The target is translation initiation factor IF-3 from an uncultured Oscillibacter species, possibly a single domain of it: MNYGKFRFEQSKREKEARKNQHVVEIKEIRMSPGIDIGDFNTKLKNAQKFIAEGNRVKVSVRFRGREMAHTDIGRTLLKRFAEQCAETAALDKDAKLEGRMMSIFLSPKTGK

The starting binder is a nanobody of 125 residues: QVQLQESGGGLVQAGGSLRLSCAASGRTSEIYITGWFRQAPGKEREFVAAIIRSGGSTKYVDSVKGRFTISRDNSKNTVYLEMNSLKPEDTAVYYCGASFTLSSRLRSEKAYFYWGQGTQVTVSS

In silico complex, binder last:
């Protein structure tokens, strides 16, 4: 019996099994309603990476103090974010304000 | 999507006046801040003036205070920069920018998500 070959084949099989296991996670990305274009684009790139990895993404806008008078801006931000991901992700839930946080969920599109 | 088109640039003598227009089309109801910037040859783009939709608040760079006035005509989706008492140092390409965020850093280019192509202003002595 070739013990070395046996160990190699077992290790290879274990590595392949780990690669085939994937747990869908919900990644979170948070913005302020005053976000600038540079930070917006960085967060967008990160969301697109998470989506490409098969994860669901929660994208949120947190309002502080006087910002609560301008929740329409948060809705616009989240709408734009979802539009920029539309080729690879589906919008699971429309923007919903809960307390001081407005959120959407993006899920990877499969079969594409 | 928002598209911006500047107009009203040209050649003017020192002491003269020009009125620049920034016409917006597309999703114009989402615009919260419109700003004017200018860029002279070999220099960085610098802030000139901005107007905020909420309350119509305005901001100006110190060098144009009292000479330039920014205003908005919501019925035409147009923001104006009225430039009086023009000086040779005002010579630049003038750009309008628009943002849909609450940025408190409206003097920074990074606050603006959309830009026009620019209009040349030349002030001769």
């Amino acid at each position: 019996m070739n013990y070395g070959k046996f160990r190699f084949e077992q290790s290879k099989r274990e590595k392949e099994a780990r690669k085939n296991q994937h747990v869908v996670e919900i990644k979170e990305i948070r913005m302020s309603p005053g976000i600038d274009i540079g930070d917006f684009n960085t967060k967008l790139k990160n969301a697109q990476k998470f989506i490409a990895e098969g994860n669901r993404v929660k994208v949120s806008v947190r309002f502080r103090g006087r910002e609560m008078a301008h929740t329409d801006i948060g809705r616009t931000l989240l709408k734009r974010f979802a539009e920029q991901c539309a080729e690879t992700a589906a919008l699971d839930k429309d923007a919903k304000l809960e307390g001081r946080m407005m959120s959407i969920f993006l899920s990877p599109k499969t079969g594409k | 999507q928002v598209q911006l088109q500047e107009s009203g640039g040209g050649l003017v003598q020192a002491g003269g006046s020009l009125r620049l227009s920034c016409a917006a089309s597309g999703r114009t109801s989402e615009i919260y801040i419109t700003g004017w910037f200018r860029q002279a040859p070999g220099k960085e783009r610098e802030f000139v003036a901005a107007i905020i939709r909420s309350g119509g608040s305005t901001k100006y760079v110190d060098s144009v205070k009292g000479r330039f006035t920014i205003s908005r005509d919501n019925s035409k989706n147009t923001v104006y920069l009225e430039m009086n008492s023009l000086k040779p140092e005002d010579t630049a390409v003038y750009y309008c920018g628009a943002s849909f965020t609450l940025s408190s850093r409206l003097r920074s280019e990074k606050a603006y998500f959309y830009w026009g192509q620019g209009t040349q202003v030349t002030v001769s002595s």

The site on the target combines loop residues (Pro33 to Asp36, and His70) with helical ones, including hydrophobic Ile37, Phe40, Ile73 and Leu77 and charged Lys79, Arg80 and Glu83. The nanobody meets it mainly through CDR3, helped by CDR1 and CDR2. Residues are numbered sequentially along each chain, with no antibody numbering scheme. Every structure and outcome here is computed, and none has been checked by experiment.

The first trial is Leu106Val, in the binder's CDR3, and predicted affinity rises. Neither leucine nor the shorter, branched valine makes a lasting contact with the target, so the contacts leave the gain unexplained. Val106 is carried forward, and each trial from here builds on the best design so far and is judged against it.

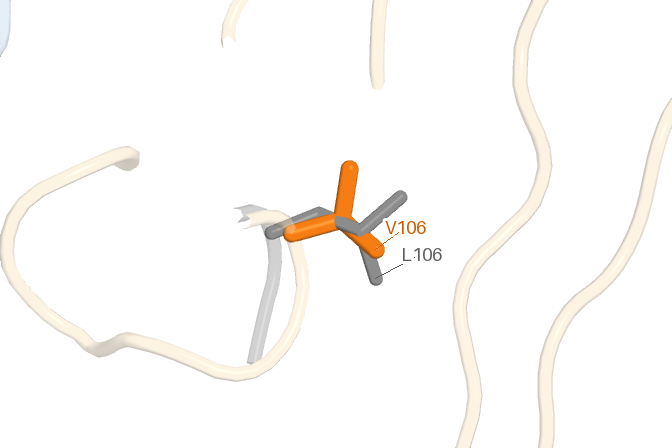
Leu106Val, with no target residue near enough to draw; in these close-ups the old side chain is gray, the new one orange and target residues blue. Only one of the repeated predictions is pictured each time, with dashes for its possible hydrogen bonds; a bond that most other predictions lack is treated as absent in the text.

With Tyr114Asp, also in CDR3, predicted affinity goes up again. The tyrosine's hydrogen bond to the target's Arg80 gives way to a salt bridge. A small, negatively charged side chain is a natural partner for arginine, although this trial changes size and charge together and cannot separate them. Asp114 joins the best design so far.

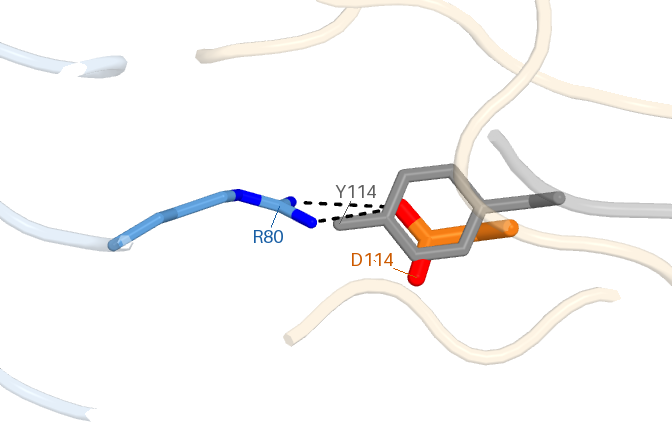
Tyr114Asp beside the target's Arg80.

Ser103Asp, in the middle of CDR3, makes predicted affinity fall sharply. Serine only brushes the target's Gly34, and aspartate holds no contact at all. So light a touch hardly accounts for the loss. Perhaps the added bulk or charge sits badly beside a target loop that already carries Asp36. Serine stays.

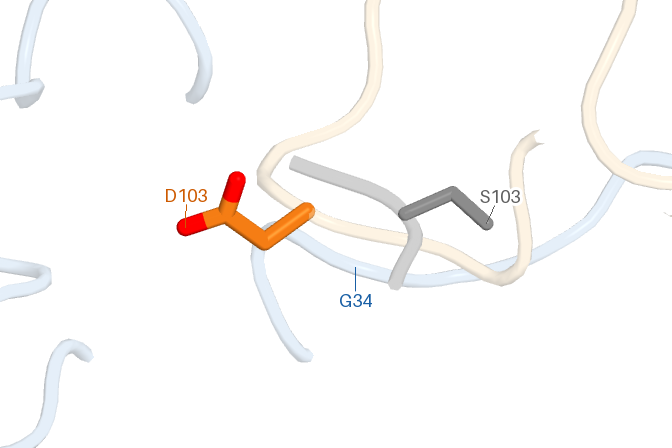
Ser103Asp with the target's Gly34.

Ser103Gly, at the same position, leaves predicted affinity about where it was. Glycine grazes Gly34 just as serine does, so the serine hydroxyl seems to contribute little. Together, the two substitutions suggest that this spot suits something small and uncharged. With nothing gained, Ser103 remains.

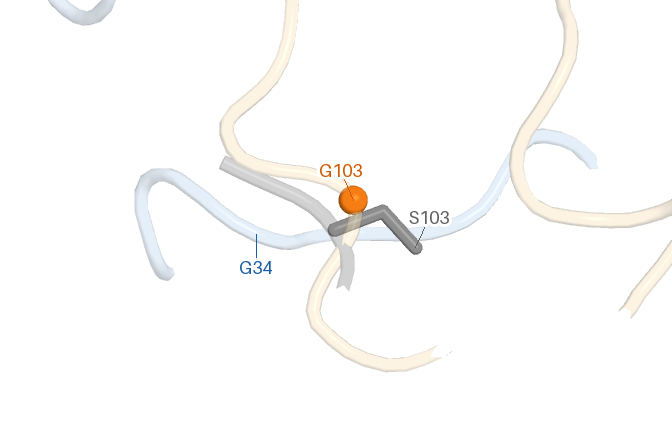
Ser103Gly with the target's Gly34.

Next comes Thr101His in CDR3, and predicted affinity falls. Threonine rests against the target's Gly34 and Leu77, whereas histidine only skims Pro33, Gly34, Ile35 and Ile73. The binder's neighboring Leu102 loses both its packing and its backbone hydrogen bond with Pro33, and its Tyr32 comes away from Ile73. New contacts, a salt bridge from binder Arg105 to Asp36 and packing of binder Phe113 on Leu77, do not make up the difference. The ring may be too large to let CDR3 settle, and Thr101 is kept.

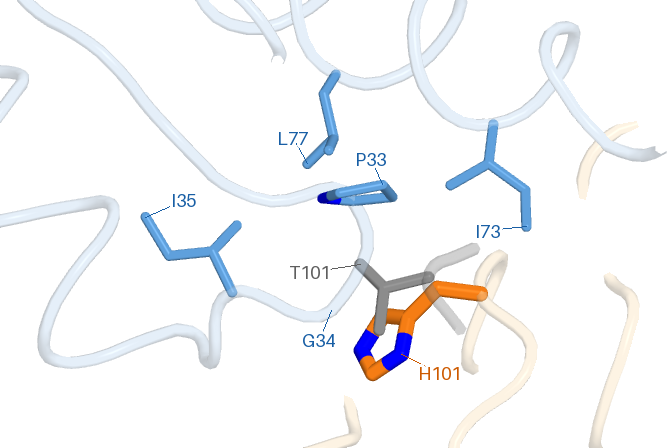
Thr101His among the target's Pro33, Gly34, Ile35, Ile73 and Leu77.

Ile33Arg, in the binder's CDR1, has no appreciable effect on predicted affinity. Neither side chain engages the target consistently, which may be why so large a chemical change passes unnoticed. A hydrogen bond from binder Thr101 to the backbone of the target's Ile35, present in the starting design but since lost, reappears without evident benefit. The substitution is not adopted.

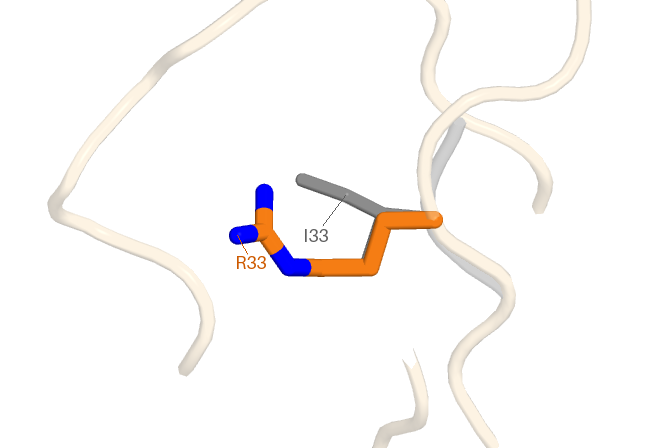
Ile33Arg, with no target residue close enough to show.

When Phe113Asn is tried in CDR3, predicted affinity drops steeply. Phenylalanine lies against the target's Asp36, Ile37 and Phe40, the last two offering a hydrophobic surface well suited to an aromatic ring. The asparagine variant cannot be placed on the target with confidence, so its contacts are unknown. A small polar amide is probably a poor cover for that surface. Phe113 stays.

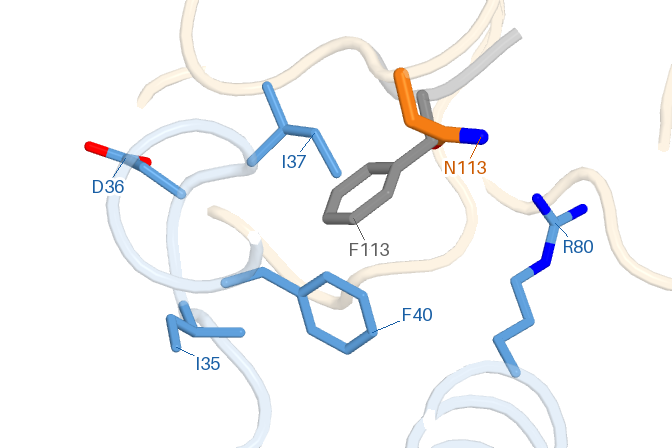
Phe113Asn with the target's Ile35, Asp36, Ile37, Phe40 and Arg80.

One position along, Asp114Trp brings a large fall in predicted affinity. Tryptophan stacks against the target's Arg80 in place of the salt bridge, and binder Thr101 again finds the backbone of Ile35. Aromatic rings often pair well with arginine, but both tyrosine and tryptophan fare worse than aspartate here, which suggests that bulk is unwelcome. Asp114 is retained.

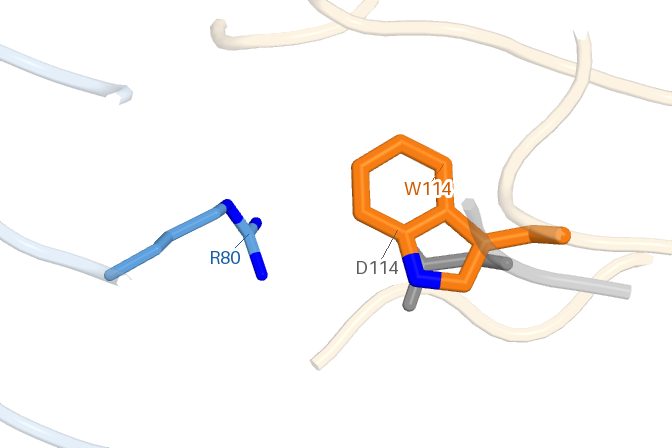
Asp114Trp beside the target's Arg80.

After Asp114Asn, predicted affinity is essentially unchanged. Asparagine has nearly the shape of aspartate without its charge, and it makes only glancing contact with the target's Arg80. Since the salt bridge can go at no clear cost, the earlier gain probably owes more to replacing a large ring with a small polar group than to the charge. The best design so far keeps aspartate.

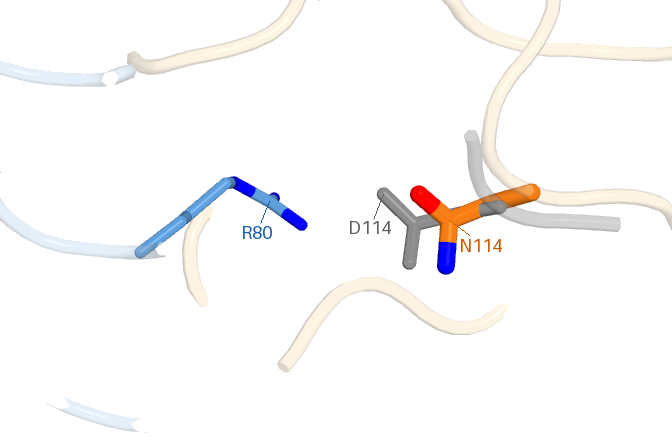
Asp114Asn beside the target's Arg80.

Arg27Gln, in CDR1, also holds predicted affinity roughly level. The binder's arginine forms a salt bridge with the target's Glu83 but sits close to the positive charges of Lys79 and Arg80. Glutamine gives up both the attraction and the repulsion, and hydrogen bonds to Lys79 instead. These effects plausibly cancel, and Arg27 remains.

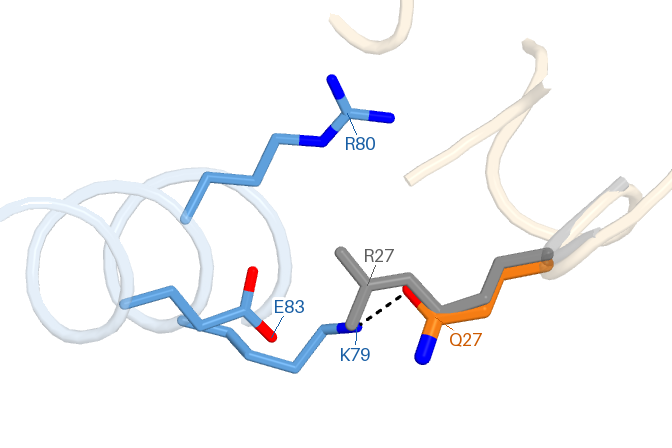
Arg27Gln with the target's Lys79, Arg80 and Glu83.

Back in CDR3, Tyr112Arg sends predicted affinity far down. The tyrosine makes only slight contact with the target's Ile37, yet with arginine there is no reliable model of the complex. That contact is too small to explain the result. The ring may instead support the shape of CDR3 in a way that a flexible, charged side chain cannot. Tyrosine stays.

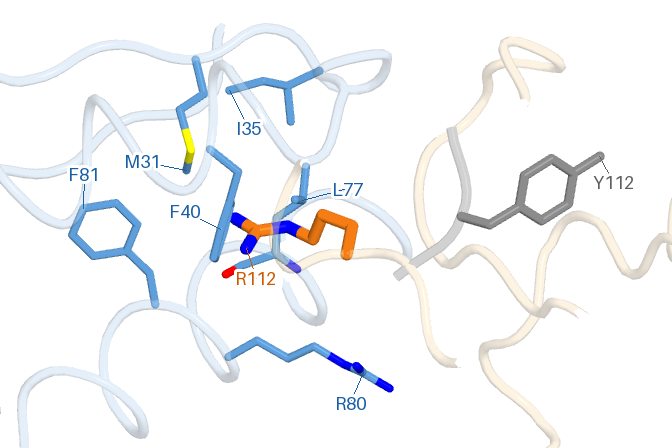
Tyr112Arg, laid onto the earlier design's pose, with the target's Met31, Ile35, Phe40, Leu77, Arg80 and Phe81.

Predicted affinity also falls with Tyr112Ile, though less severely. Isoleucine keeps the faint touch on the target's Ile37, but the binder's Phe100 loses its packing against Leu77. This fits an indirect role for position 112 in arranging other CDR3 side chains, one that a smaller hydrophobic residue fills only partly. Tyr112 is kept.

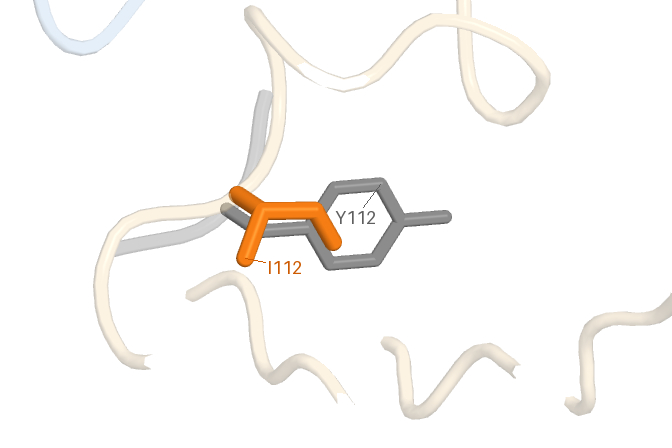
Tyr112Ile, with no target residue near enough to draw.

The next trial, Leu102His in CDR3, lowers predicted affinity a great deal. Leucine nestles among the target's Pro33, Glu67, His70 and Ile73, while its backbone hydrogen bonds to that of Pro33. Histidine retains only the packing against His70. A flat, polar ring apparently fits this spot poorly, and the loss of a backbone bond suggests that the loop itself shifts. Leu102 stays in place.

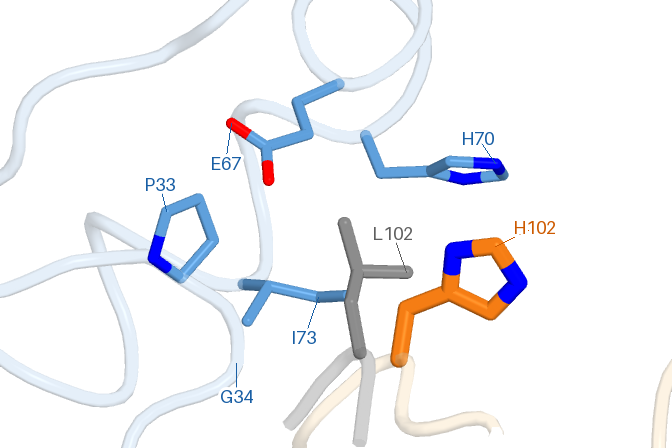
Leu102His among the target's Pro33, Gly34, Glu67, His70 and Ile73.

Thr101Leu returns to the preceding position, and predicted affinity falls heavily. Leucine leans on the target's Ile35 instead of Gly34 and Leu77. As with histidine here, binder Arg105 gains a salt bridge to Asp36 while binder Leu102 loses its packing and backbone bond with Pro33. Two chemically different, larger residues cause the same disruption, so the likely requirement is a compact side chain. Threonine is retained.

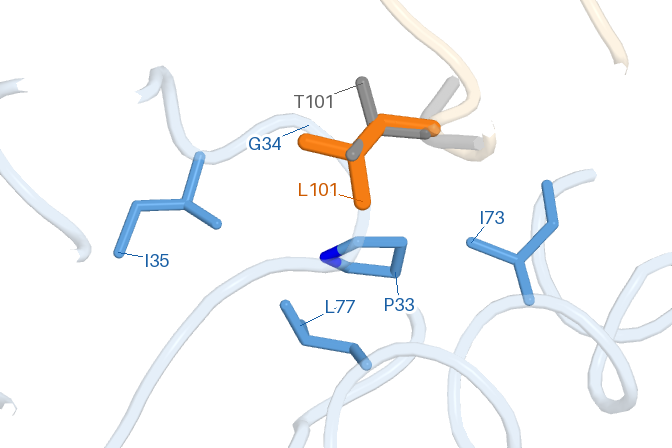
Thr101Leu among the target's Pro33, Gly34, Ile35, Ile73 and Leu77.

With Tyr32Asn in CDR1, predicted affinity rises. Tyrosine packs against the target's His70 and Ile73; asparagine keeps only Ile73, and Ser54 of the binder's CDR2 now meets His70. The smaller residue may let CDR2 approach more closely, though that is an inference. The salt bridge from binder Asp114 to Arg80 disappears, another sign that it is dispensable. Asn32 becomes part of the best design so far.

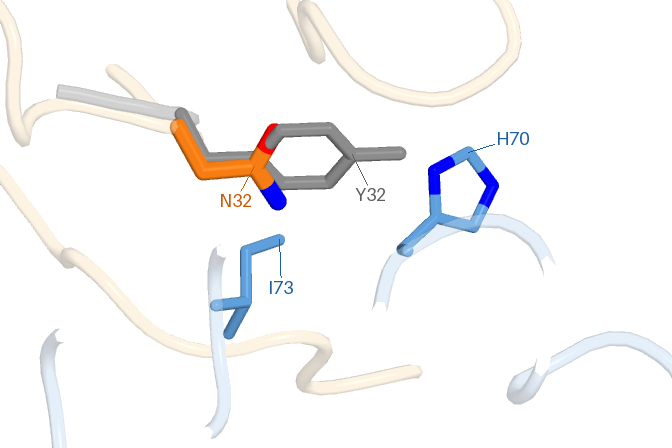
Tyr32Asn with the target's His70 and Ile73.

Nearby in CDR1, Glu30Ala reduces predicted affinity. Glutamate rests on the target's Thr76 and forms salt bridges with Lys79 and Arg80, while alanine preserves only the Thr76 contact. Binder Asp114 regains its bridge to Arg80, and binder Arg27 is no longer close to that like charge, but these changes do not compensate. A negative charge reaching both basic residues seems valuable, so Glu30 stays.

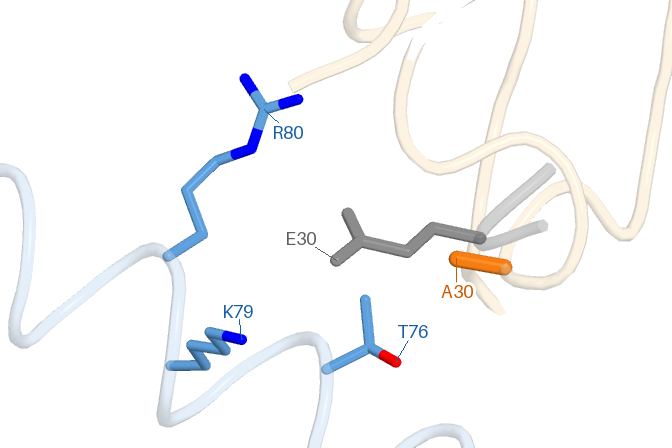
Glu30Ala with the target's Thr76, Lys79 and Arg80.

Gly55Asp, in CDR2, makes little difference to predicted affinity. Glycine just grazes the target's His70, and aspartate finds no stable partner. The position appears to lie at the rim of the interface, where a charge can face the solvent harmlessly. The substitution is left out.

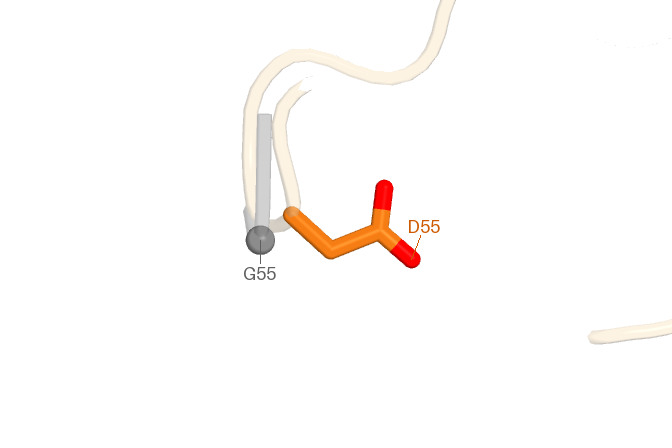
Gly55Asp, with no target residue close enough to show.

With Phe113Met in CDR3, predicted affinity plunges. Methionine still packs against the target's Asp36 and Ile37 but misses Phe40. Taken with the asparagine result, this suggests that being hydrophobic is not enough, and that the broad ring reaching Phe40 is what counts. Phe113 is kept.

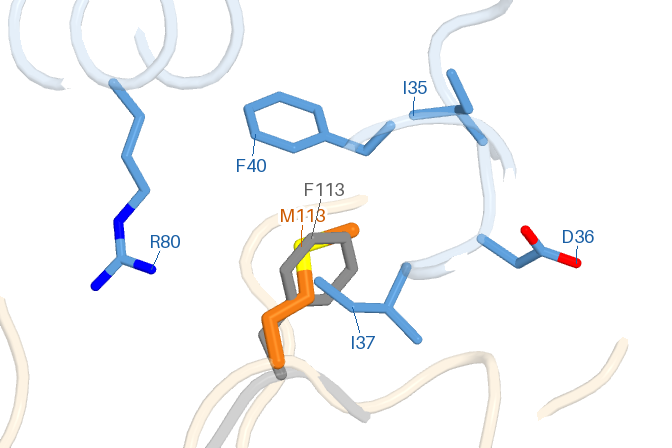
Phe113Met with the target's Ile35, Asp36, Ile37, Phe40 and Arg80.

The best design overall carries Tyr32Asn, Leu106Val and Tyr114Asp. Its predicted affinity is far above that of the starting nanobody, and its interface is modelled with confidence. Its sequence is: QVQLQESGGGLVQAGGSLRLSCAASGRTSEINITGWFRQAPGKEREFVAAIIRSGGSTKYVDSVKGRFTISRDNSKNTVYLEMNSLKPEDTAVYYCGASFTLSSRVRSEKAYFDWGQGTQVTVSS

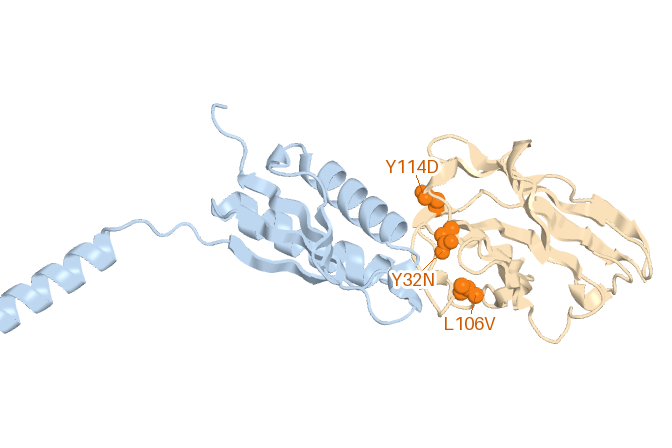
The final complex, with the target in pale blue, the binder in pale orange and the side chains that differ from the start as orange spheres.

For this target, the predictions favor a binder anchored by hydrophobic CDR3 side chains. They favor leucine at 102, against the target's Pro33, Glu67, His70 and Ile73, and phenylalanine at 113, against Asp36, Ile37 and Phe40. A compact threonine at 101 appears to preserve the backbone bond between binder Leu102 and Pro33, and tyrosine is preferred at 112 despite its minimal contact. Binder Phe100, on Thr76, Leu77 and Arg80, and binder Lys110, with its backbone bond to Ile37, also carry the interface, though neither is varied here.

Around that core, the predictions favor glutamate at 30 to meet the target's Lys79 and Arg80, small polar residues over aromatic rings at 32 and 114, serine or glycine at 103, and valine over leucine at 106. Binder positions 27, 33 and 55 each tolerate the one substitution tried. The changes predicted to weaken binding, and so the ones to avoid, are added bulk at 101 or 114, histidine at 102, aspartate at 103, loss of the ring at 112 or 113, and loss of the acid at 30.